# A helical minibinder against a bacterial VOC family protein

The surface this binder covers on its target, a bacterial VOC family protein, is a patch of beta strands bordered by loops and a short helical stretch. It mixes hydrophobic side chains with charged groups and exposed backbone. The 67-residue binder meets it mainly through helices 2 and 3.

Target sequence: MGLMGVSQDRPEPDSLSGRISALSSVAIEIRNPDIARHFYTETLGMQLVSNGEGPHAPLLVQPCEGGPSLMLFRLLDASSELAAASASRLHWTGLSLTTDNVDAVYRRLQDRNVQVLQSPQTKPWGVRDCVFADPDGNVFNLVQSVPV

Starting binder: SEAQRAMREEVERVAERLRERDPRLADEFLRHIEQPETLARKYGLSVGELLKRQQRAIRAARDILAR

Predicted starting complex, target first:
């Protein structure tokens, strides 16, 4: 990337194409930041990017360096009747997480009594996946590419 | 927008039904609807995510109303 040098005085070049270059973050509703932090970092192995400052500041976790972040928001008091009703439903996030070993992650999920909606199954289109929920009912697909 | 108008109308309907059962539930529901807007401005939640959060609150309220 070259900036305007001393030899040429012109407006900054229009080098920005307006290209969308990344998915930056996805918001996930949680009730208890300590429980969620433990789940996403210790159980799922994600990296904590920001612990948040203040009682309602979101937590940011990353599945992998350079990838999108999950922004974990506490929108409601954990003791709220509506928060409890919300957490009792499953909420499909629409997200698929990639792993090199879905069975190892699945075993860890089982050992920690995580709600698993589908144990690992190999599909004819070359993936082995499972489906699980976090402590607040947020549902993820966990996918490993496998030879067909 | 049409989506924002539709959301506002549904929130009003749900709040009224909750109020008939228990005014405290209606107040709690309205806080769940309004709090996401405040936090979104402070922490950069997108409009689409805000709408998704409000829909989740509406569904939870309907579950309570069905009991």
């Amino acid at each position: 990337m070259g900036l305007m040098g001393v030899s040429q005085d012109r407006p900054e070049p229009d080098s920005l194409s307006g290209r969308i270059s990344a998915l930056s973050s996805v918001a996930i509703e949680i009730r208890n930041p300590d429980i969620a932090r433990h789940f996403y970092t210790e159980t799922l192995g994600m990296q904590l990017v920001s612990n948040g400052e203040g009682p309602h500041a979101p937590l940011l976790v990353q599945p992998c360096e350079g990838g999108p972040s999950l922004m974990l928001f506490r929108l409601l008091d954990a003791s709220s009747e509506l928060a409890a009703a919300s957490a009792s439903r499953l909420h499909w996030t629409g997200l698929s997480l990639t792993t090199d070993n879905v069975d190892a992650v699945y075993r860890r999920l089982q050992d920690r009594n995580v709600q698993v909606l589908q144990s690992p199954q190999t599909k004819p289109w070359g993936v082995r996946d499972c489906v699980f929920a976090d402590p607040d009912g947020n549902v993820f697909n966990l996918v490993q590419s496998v030879p067909v | 927008s049409e989506a924002q108008r539709a959301m506002r109308e549904e929130v009003e309907r749900v709040a009224e039904r909750l109020r008939e059962r228990d005014p405290r539930l209606a107040d709690e529901f309205l806080r769940h609807i309004e709090q996401p807007e405040t936090l979104a401005r402070k922490y950069g939640l997108s409009v689409g995510e805000l709408l998704k959060r409000q829909q989740r609150a509406i569904r939870a309220a309907r579950d309570i109303l069905a009991r």

All structures and binding outcomes here come from prediction, and none from measurement. Each round mutates the parent, meaning the best design so far, and is compared with it.

## The strand surface

Round 1 changes R to F at position 53, in helix 3, and predicted affinity for the target rises. The arginine forms a salt bridge with target E29 and lies against L75. Phenylalanine gives up the bridge but spreads across target A27, I28, E29, F73 and L75, which suggests that this largely hydrophobic patch is better served by a ring than by a charge.

Nearby, binder H32 gains a hydrogen bond to target E29, so the glutamate still has a polar partner. Binder Q35 also bonds to target H56, and binder K52 to the backbone of target A27. F53 is carried forward.

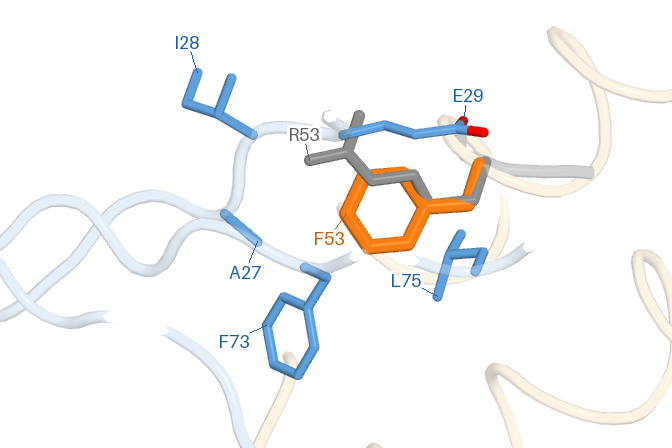
R to F at position 53 beside target A27, I28, E29, F73 and L75, with the old side chain in gray, the new one in orange and target residues in blue. These views use one predicted model apiece and draw its polar contacts as dashes; the discussion ignores those that don't recur across predictions.

Round 2 tries L to V at position 45, in the loop between helices 2 and 3, and does essentially nothing to predicted binding. Both side chains touch target F73, so the shorter one apparently supplies enough hydrophobic surface. The parent keeps L45.

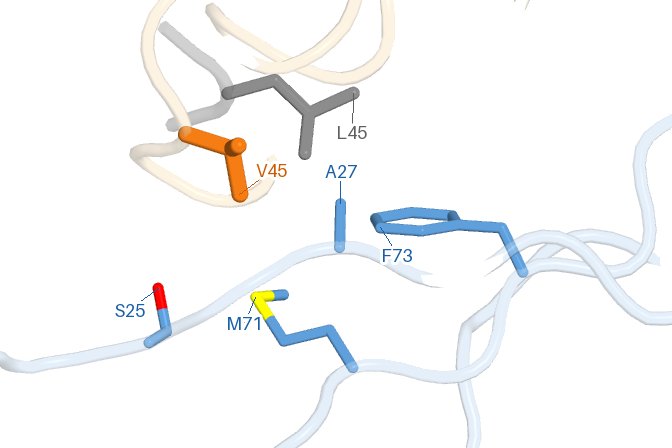
L to V at position 45, with target S25, A27, M71 and F73.

## Helix 2 and the charged rim

Round 3 makes R to Q at position 31, in helix 2, and modelled binding improves. Neither residue has a lasting contact with the target. The only change at the interface is that binder R59 no longer sits close to the like charge of target R89. Easing that repulsion may help, but the contacts do not show how a mutation at 31 would cause it. Q31 joins the parent.

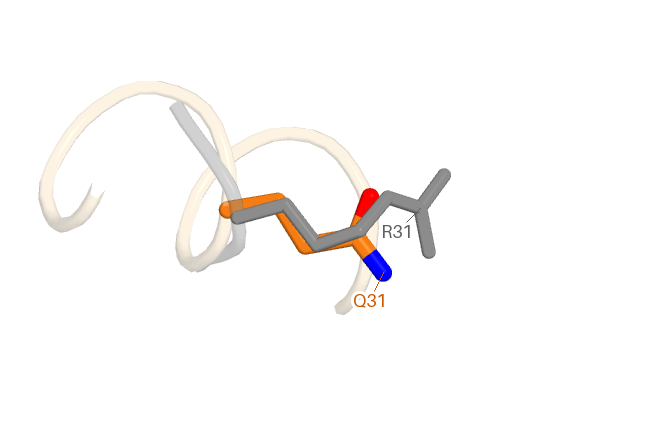
R to Q at position 31, with no target residue near enough to draw.

Round 4 changes D to E at position 63, late in helix 3, and the modelled interface is plausibly much less stable. Both acids lie against target R89 and form a salt bridge with it, while binder Y43 adds a contact with target M71. Glutamate's extra methylene might strain the pairing, but the contacts leave so large a loss unexplained. D63 stays.

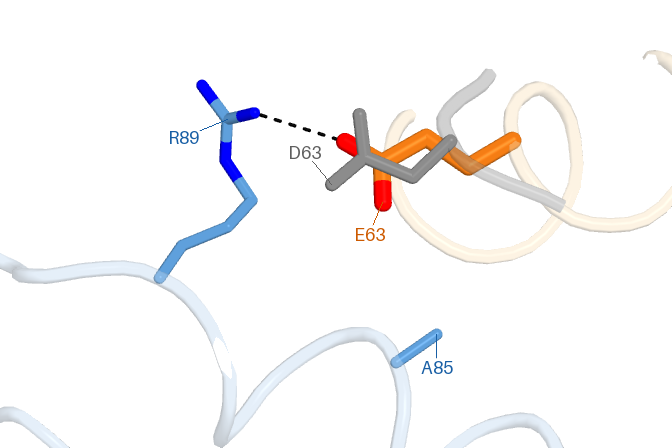
D to E at position 63, with target A85 and R89.

In round 5, with H to R at position 32 in helix 2, predicted binding persists about unchanged. Histidine hydrogen-bonds to target E29 and rests on L75 and L76. Arginine keeps the leucine contacts and makes a salt bridge with E29 instead. The two seem to do the same job, with no evident reward for a full charge, and the parent retains H32.

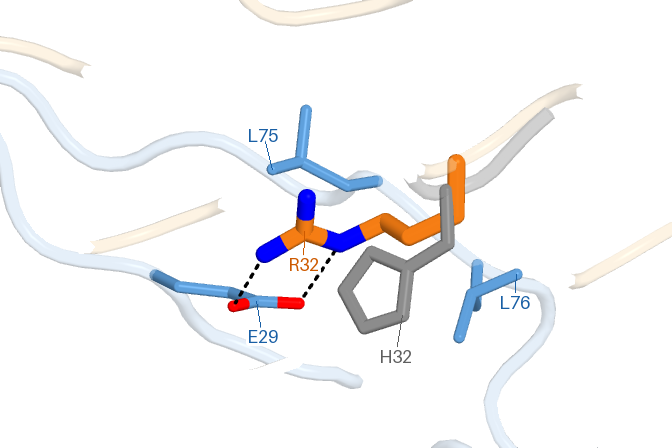
H to R at position 32, with target E29, L75 and L76.

## Helix 3 against the target's helical stretch

Round 6 pairs R to Q at position 56 with A to I at position 60, making for a far worse binder in the prediction. Binder R56 lies against target E29 and H91, forms a salt bridge with E29, and hydrogen-bonds to S86, N138 and the backbone of D136. The shorter, neutral glutamine replaces that network with a hydrogen bond to H91.

At position 60, isoleucine adds target L82 to alanine's contacts with A85 and S86. Elsewhere, binder F53 loses target I28, and binder I64 and R67 both lose target E81. The lost network and crowding at 60 are both reasonable causes, and this round cannot separate them. Neither mutation is kept.

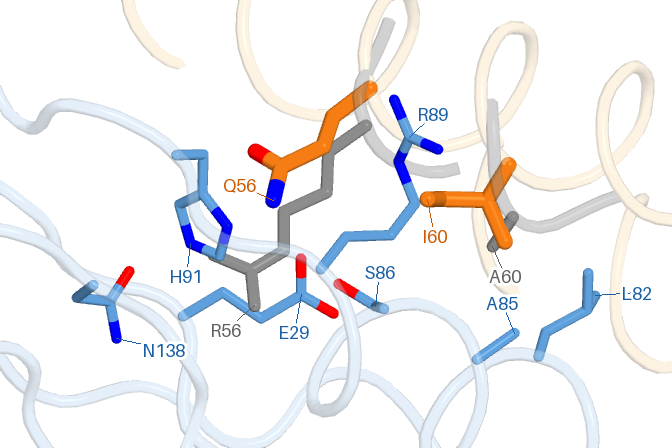
R to Q at position 56 and A to I at position 60, with target E29, L82, A85, S86, R89, H91 and N138.

Round 7 combines K to L at position 52 with I to K at position 64, and predicted affinity falls sharply. Leucine cannot make the hydrogen bond that K52 gives to the backbone of target A27, and it finds no lasting contact of its own. I64 rests on target E81, L82 and A85. Lysine there keeps L82, loses A85 and forms a salt bridge with E81, while binder R67 loses its own bridge to that residue.

The new ion pair may therefore only replace an existing one, at the cost of hydrophobic contact. Either mutation could account for the drop, and both are discarded.

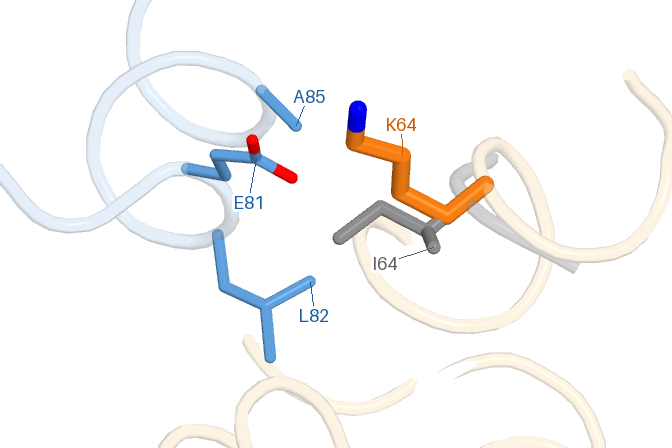
I to K at position 64, with target E81, L82 and A85.

Round 8 tests I to V at position 64 alone, with essentially no effect on computed binding. Valine still touches target E81 and L82 but no longer reaches A85. That contact seems dispensable as long as a branched hydrophobic residue covers the rest. The parent keeps I64.

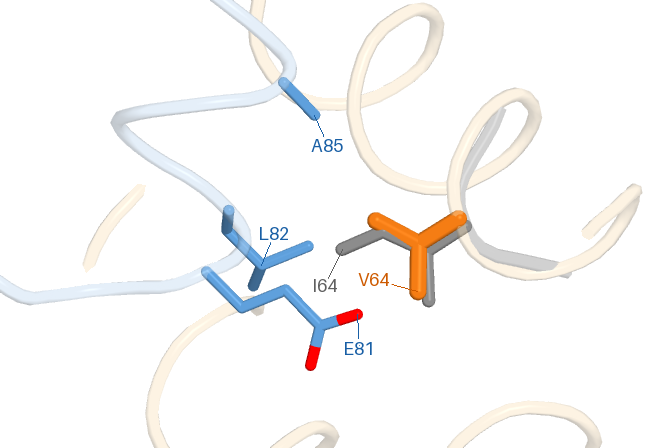
I to V at position 64, with target E81, L82 and A85.

## The far end of helix 2

Round 9 changes Y to F at position 43, and predicted binding drops. In the parent, tyrosine lies against target H56, P58 and F73. Phenylalanine keeps P58 and F73 but touches A57 in place of H56. The hydroxyl may help seat the ring against this loop, although it makes no identified hydrogen bond and the cause is uncertain. Y43 stays.

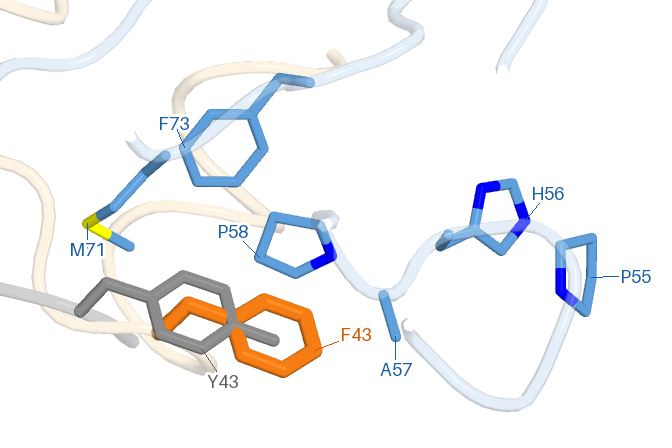
Y to F at position 43, with target P55, H56, A57, P58, M71 and F73.

Round 10 brings P to S at position 36 together with T to D at position 38, and the modelled interface is plausibly more stable. Proline rests on target L75, which serine only grazes, and neither residue at 38 holds a contact with the target. Farther off, binder A60 gains contact with target L82.

Replacing a proline within a helix can relax the backbone and might let the binder settle more closely. The direct contacts do not explain the gain, however, and neither mutation can take the credit alone. Both are carried forward.

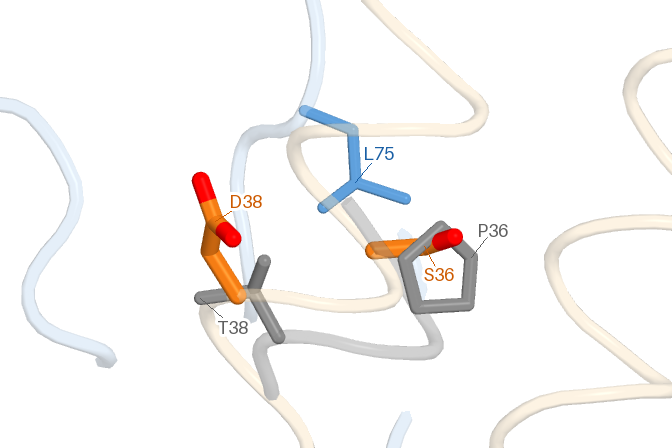
P to S at position 36 and T to D at position 38, with target L75.

## Helix 3 along the strands

In round 11, with E to R at position 49, computed binding deteriorates greatly. The glutamate hydrogen-bonds to the backbone of target A27, whereas arginine merely lies against that residue. Binder H32 also loses its packing on target E29. New contacts, from binder Y43 to target M71 and binder R56 to target H91, evidently do not compensate. A carboxylate can accept a hydrogen bond from a backbone NH and arginine's side chain cannot, which may explain the loss. E49 stays.

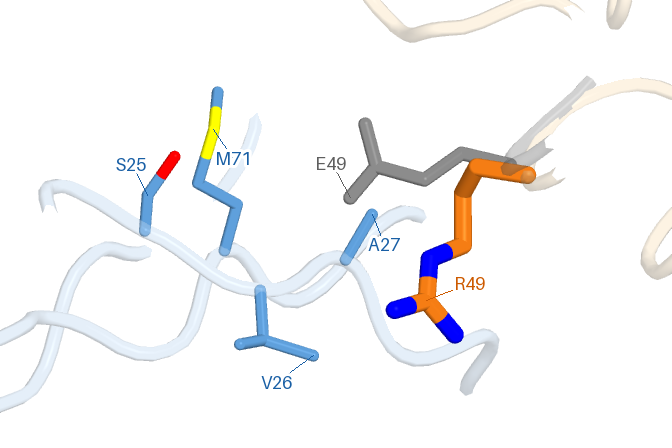
E to R at position 49, with target S25, V26, A27 and M71.

Round 12 repeats E to R at position 49 and adds R to M at position 56, making for a much worse predicted binder than the parent. The bond to the backbone of target A27 is again missing. Methionine preserves R56's packing against target E29 and H91 but none of its salt bridging or hydrogen bonding, and binder E28 loses its hold on target S80.

Since R49 alone already brings a large predicted loss, the cost of M56 cannot be read from this result. It plainly offers no rescue, and neither mutation is kept.

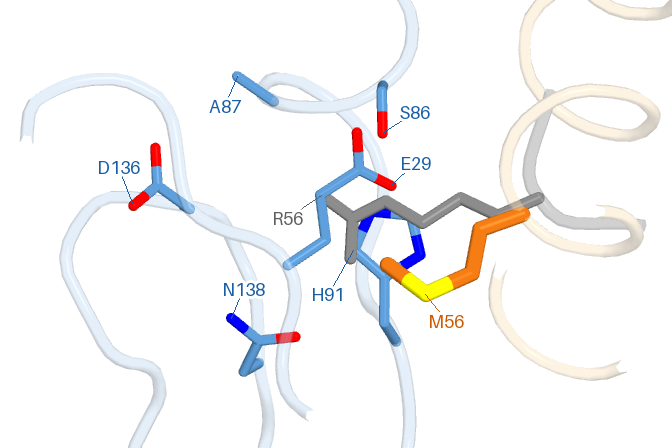
R to M at position 56, with target E29, S86, A87, H91, D136 and N138.

Round 13 changes A to E at position 60, and predicted affinity falls. Alanine fits against target L82, A85 and S86. Glutamate keeps S86 but reaches away from the others, forming a salt bridge with the target's R31 and a hydrogen bond with its H91.

Meanwhile binder F29 loses target L82, and binder R56 loses its bond to target S86 and comes near the like charge of target R31. The larger side chain appears to buy its polar contacts by disturbing its neighbours' fit. A60 stays.

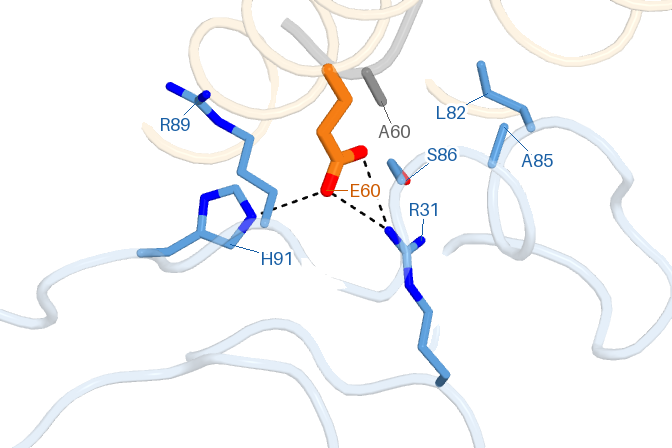
A to E at position 60, with target R31, L82, A85, S86, R89 and H91.

Round 14 tries F to Y at position 53, which greatly reduces modelled binding. Tyrosine hydrogen-bonds to the backbone of target A27 and I28 but gives up phenylalanine's contacts with F73 and L75. Binder H32 also loses target E29, and binder E49 loses its bond to target A27. Satisfying the hydroxyl probably pulls the ring off the hydrophobic patch and displaces existing polar contacts. The parent keeps F53.

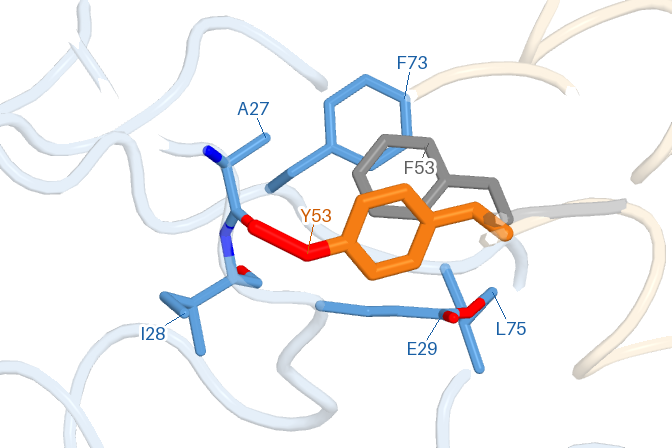
F to Y at position 53, with target A27, I28, E29, F73 and L75.

## Around target E29 and L82

Round 15 makes H to M at position 32, and predicted binding drops. Methionine keeps target L75 and L76 and adds L82, but loses histidine's hydrogen bond and packing with E29. Binder L45 also slips off target A27. Since arginine is tolerated here and methionine is not, a polar partner for E29 seems to matter more than extra hydrophobic contact. H32 stays.

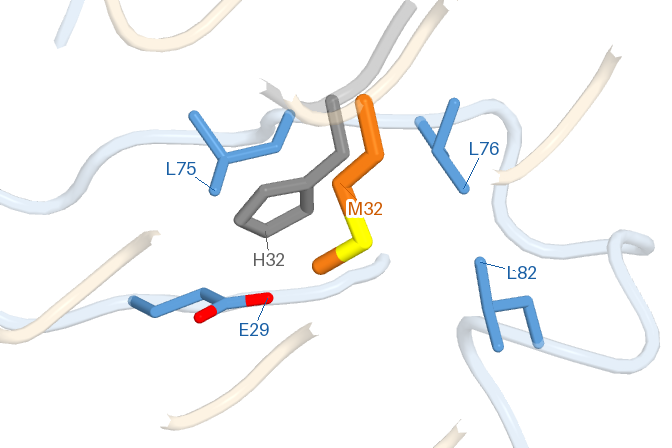
H to M at position 32, with target E29, L75, L76 and L82.

Round 16 changes A to W at position 60, and the modelled interface is plausibly far less stable. Tryptophan keeps target L82 and S86, loses A85 and extends to E29. Binder R56 loses both its packing and its salt bridge with E29, and binder L45 loses target A27. The bulky ring seems to intrude on the arginine's space. Together with the isoleucine and glutamate variants, this suggests that position 60 has little room to spare. A60 is retained.

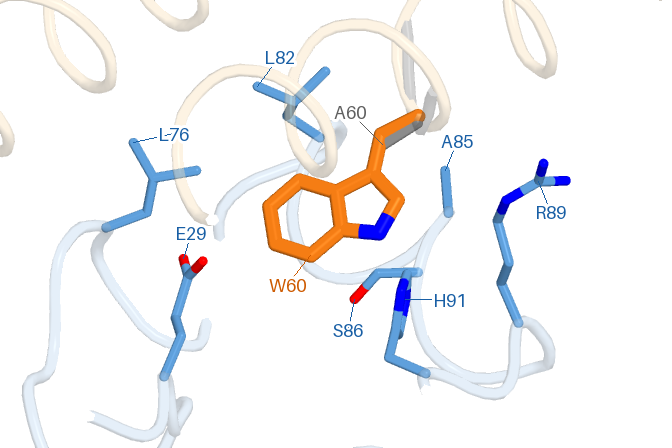
A to W at position 60, with target E29, L76, L82, A85, S86, R89 and H91.

## The resulting complex

The best design overall comes from round 10 and carries F53, Q31, S36 and D38. It is predicted to bind far better than the starting design, and its interface is modelled with confidence.

Final binder: SEAQRAMREEVERVAERLRERDPRLADEFLQHIEQSEDLARKYGLSVGELLKFQQRAIRAARDILAR

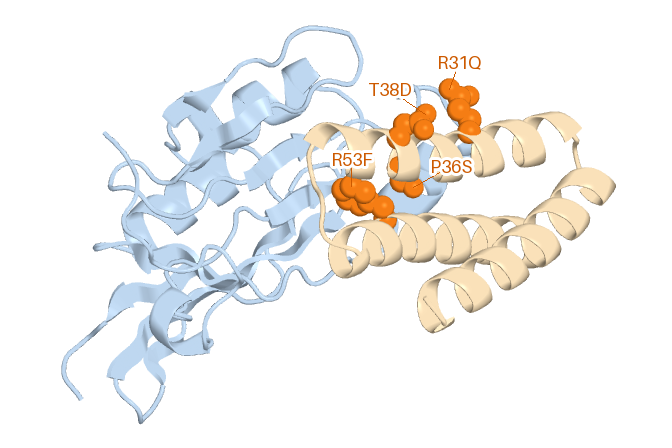
The whole final complex, with the target in pale blue, the binder in pale orange and side chains that differ from the start as orange spheres.

## What this target wants

The predictions favor a hydrophobic centre bordered by well-placed polar groups. At binder position 53, phenylalanine covers the patch formed by target A27, I28, F73 and L75 better than arginine or tyrosine. Around it, they favor histidine or arginine at 32 to pair with target E29, glutamate at 49 for the backbone of target A27, tyrosine at 43 against the loop around target P58, and aspartate at 63 facing target R89.

Binder R56 makes a broad polar network and looks worth keeping, although it is never mutated alone. Position 60 does best with alanine, while 45 and 64 accept valine in place of their larger hydrophobic residues. Q31 and the pair S36 and D38 are also favored, for reasons their contacts leave open.

The changes to avoid, by these predictions, are bulk or charge at 60, a hydroxyl on the ring at 53, arginine at 49, a nonpolar residue at 32 and a longer acid at 63. A new hydrogen bond or salt bridge tends not to pay on this surface when it displaces contacts the binder already has.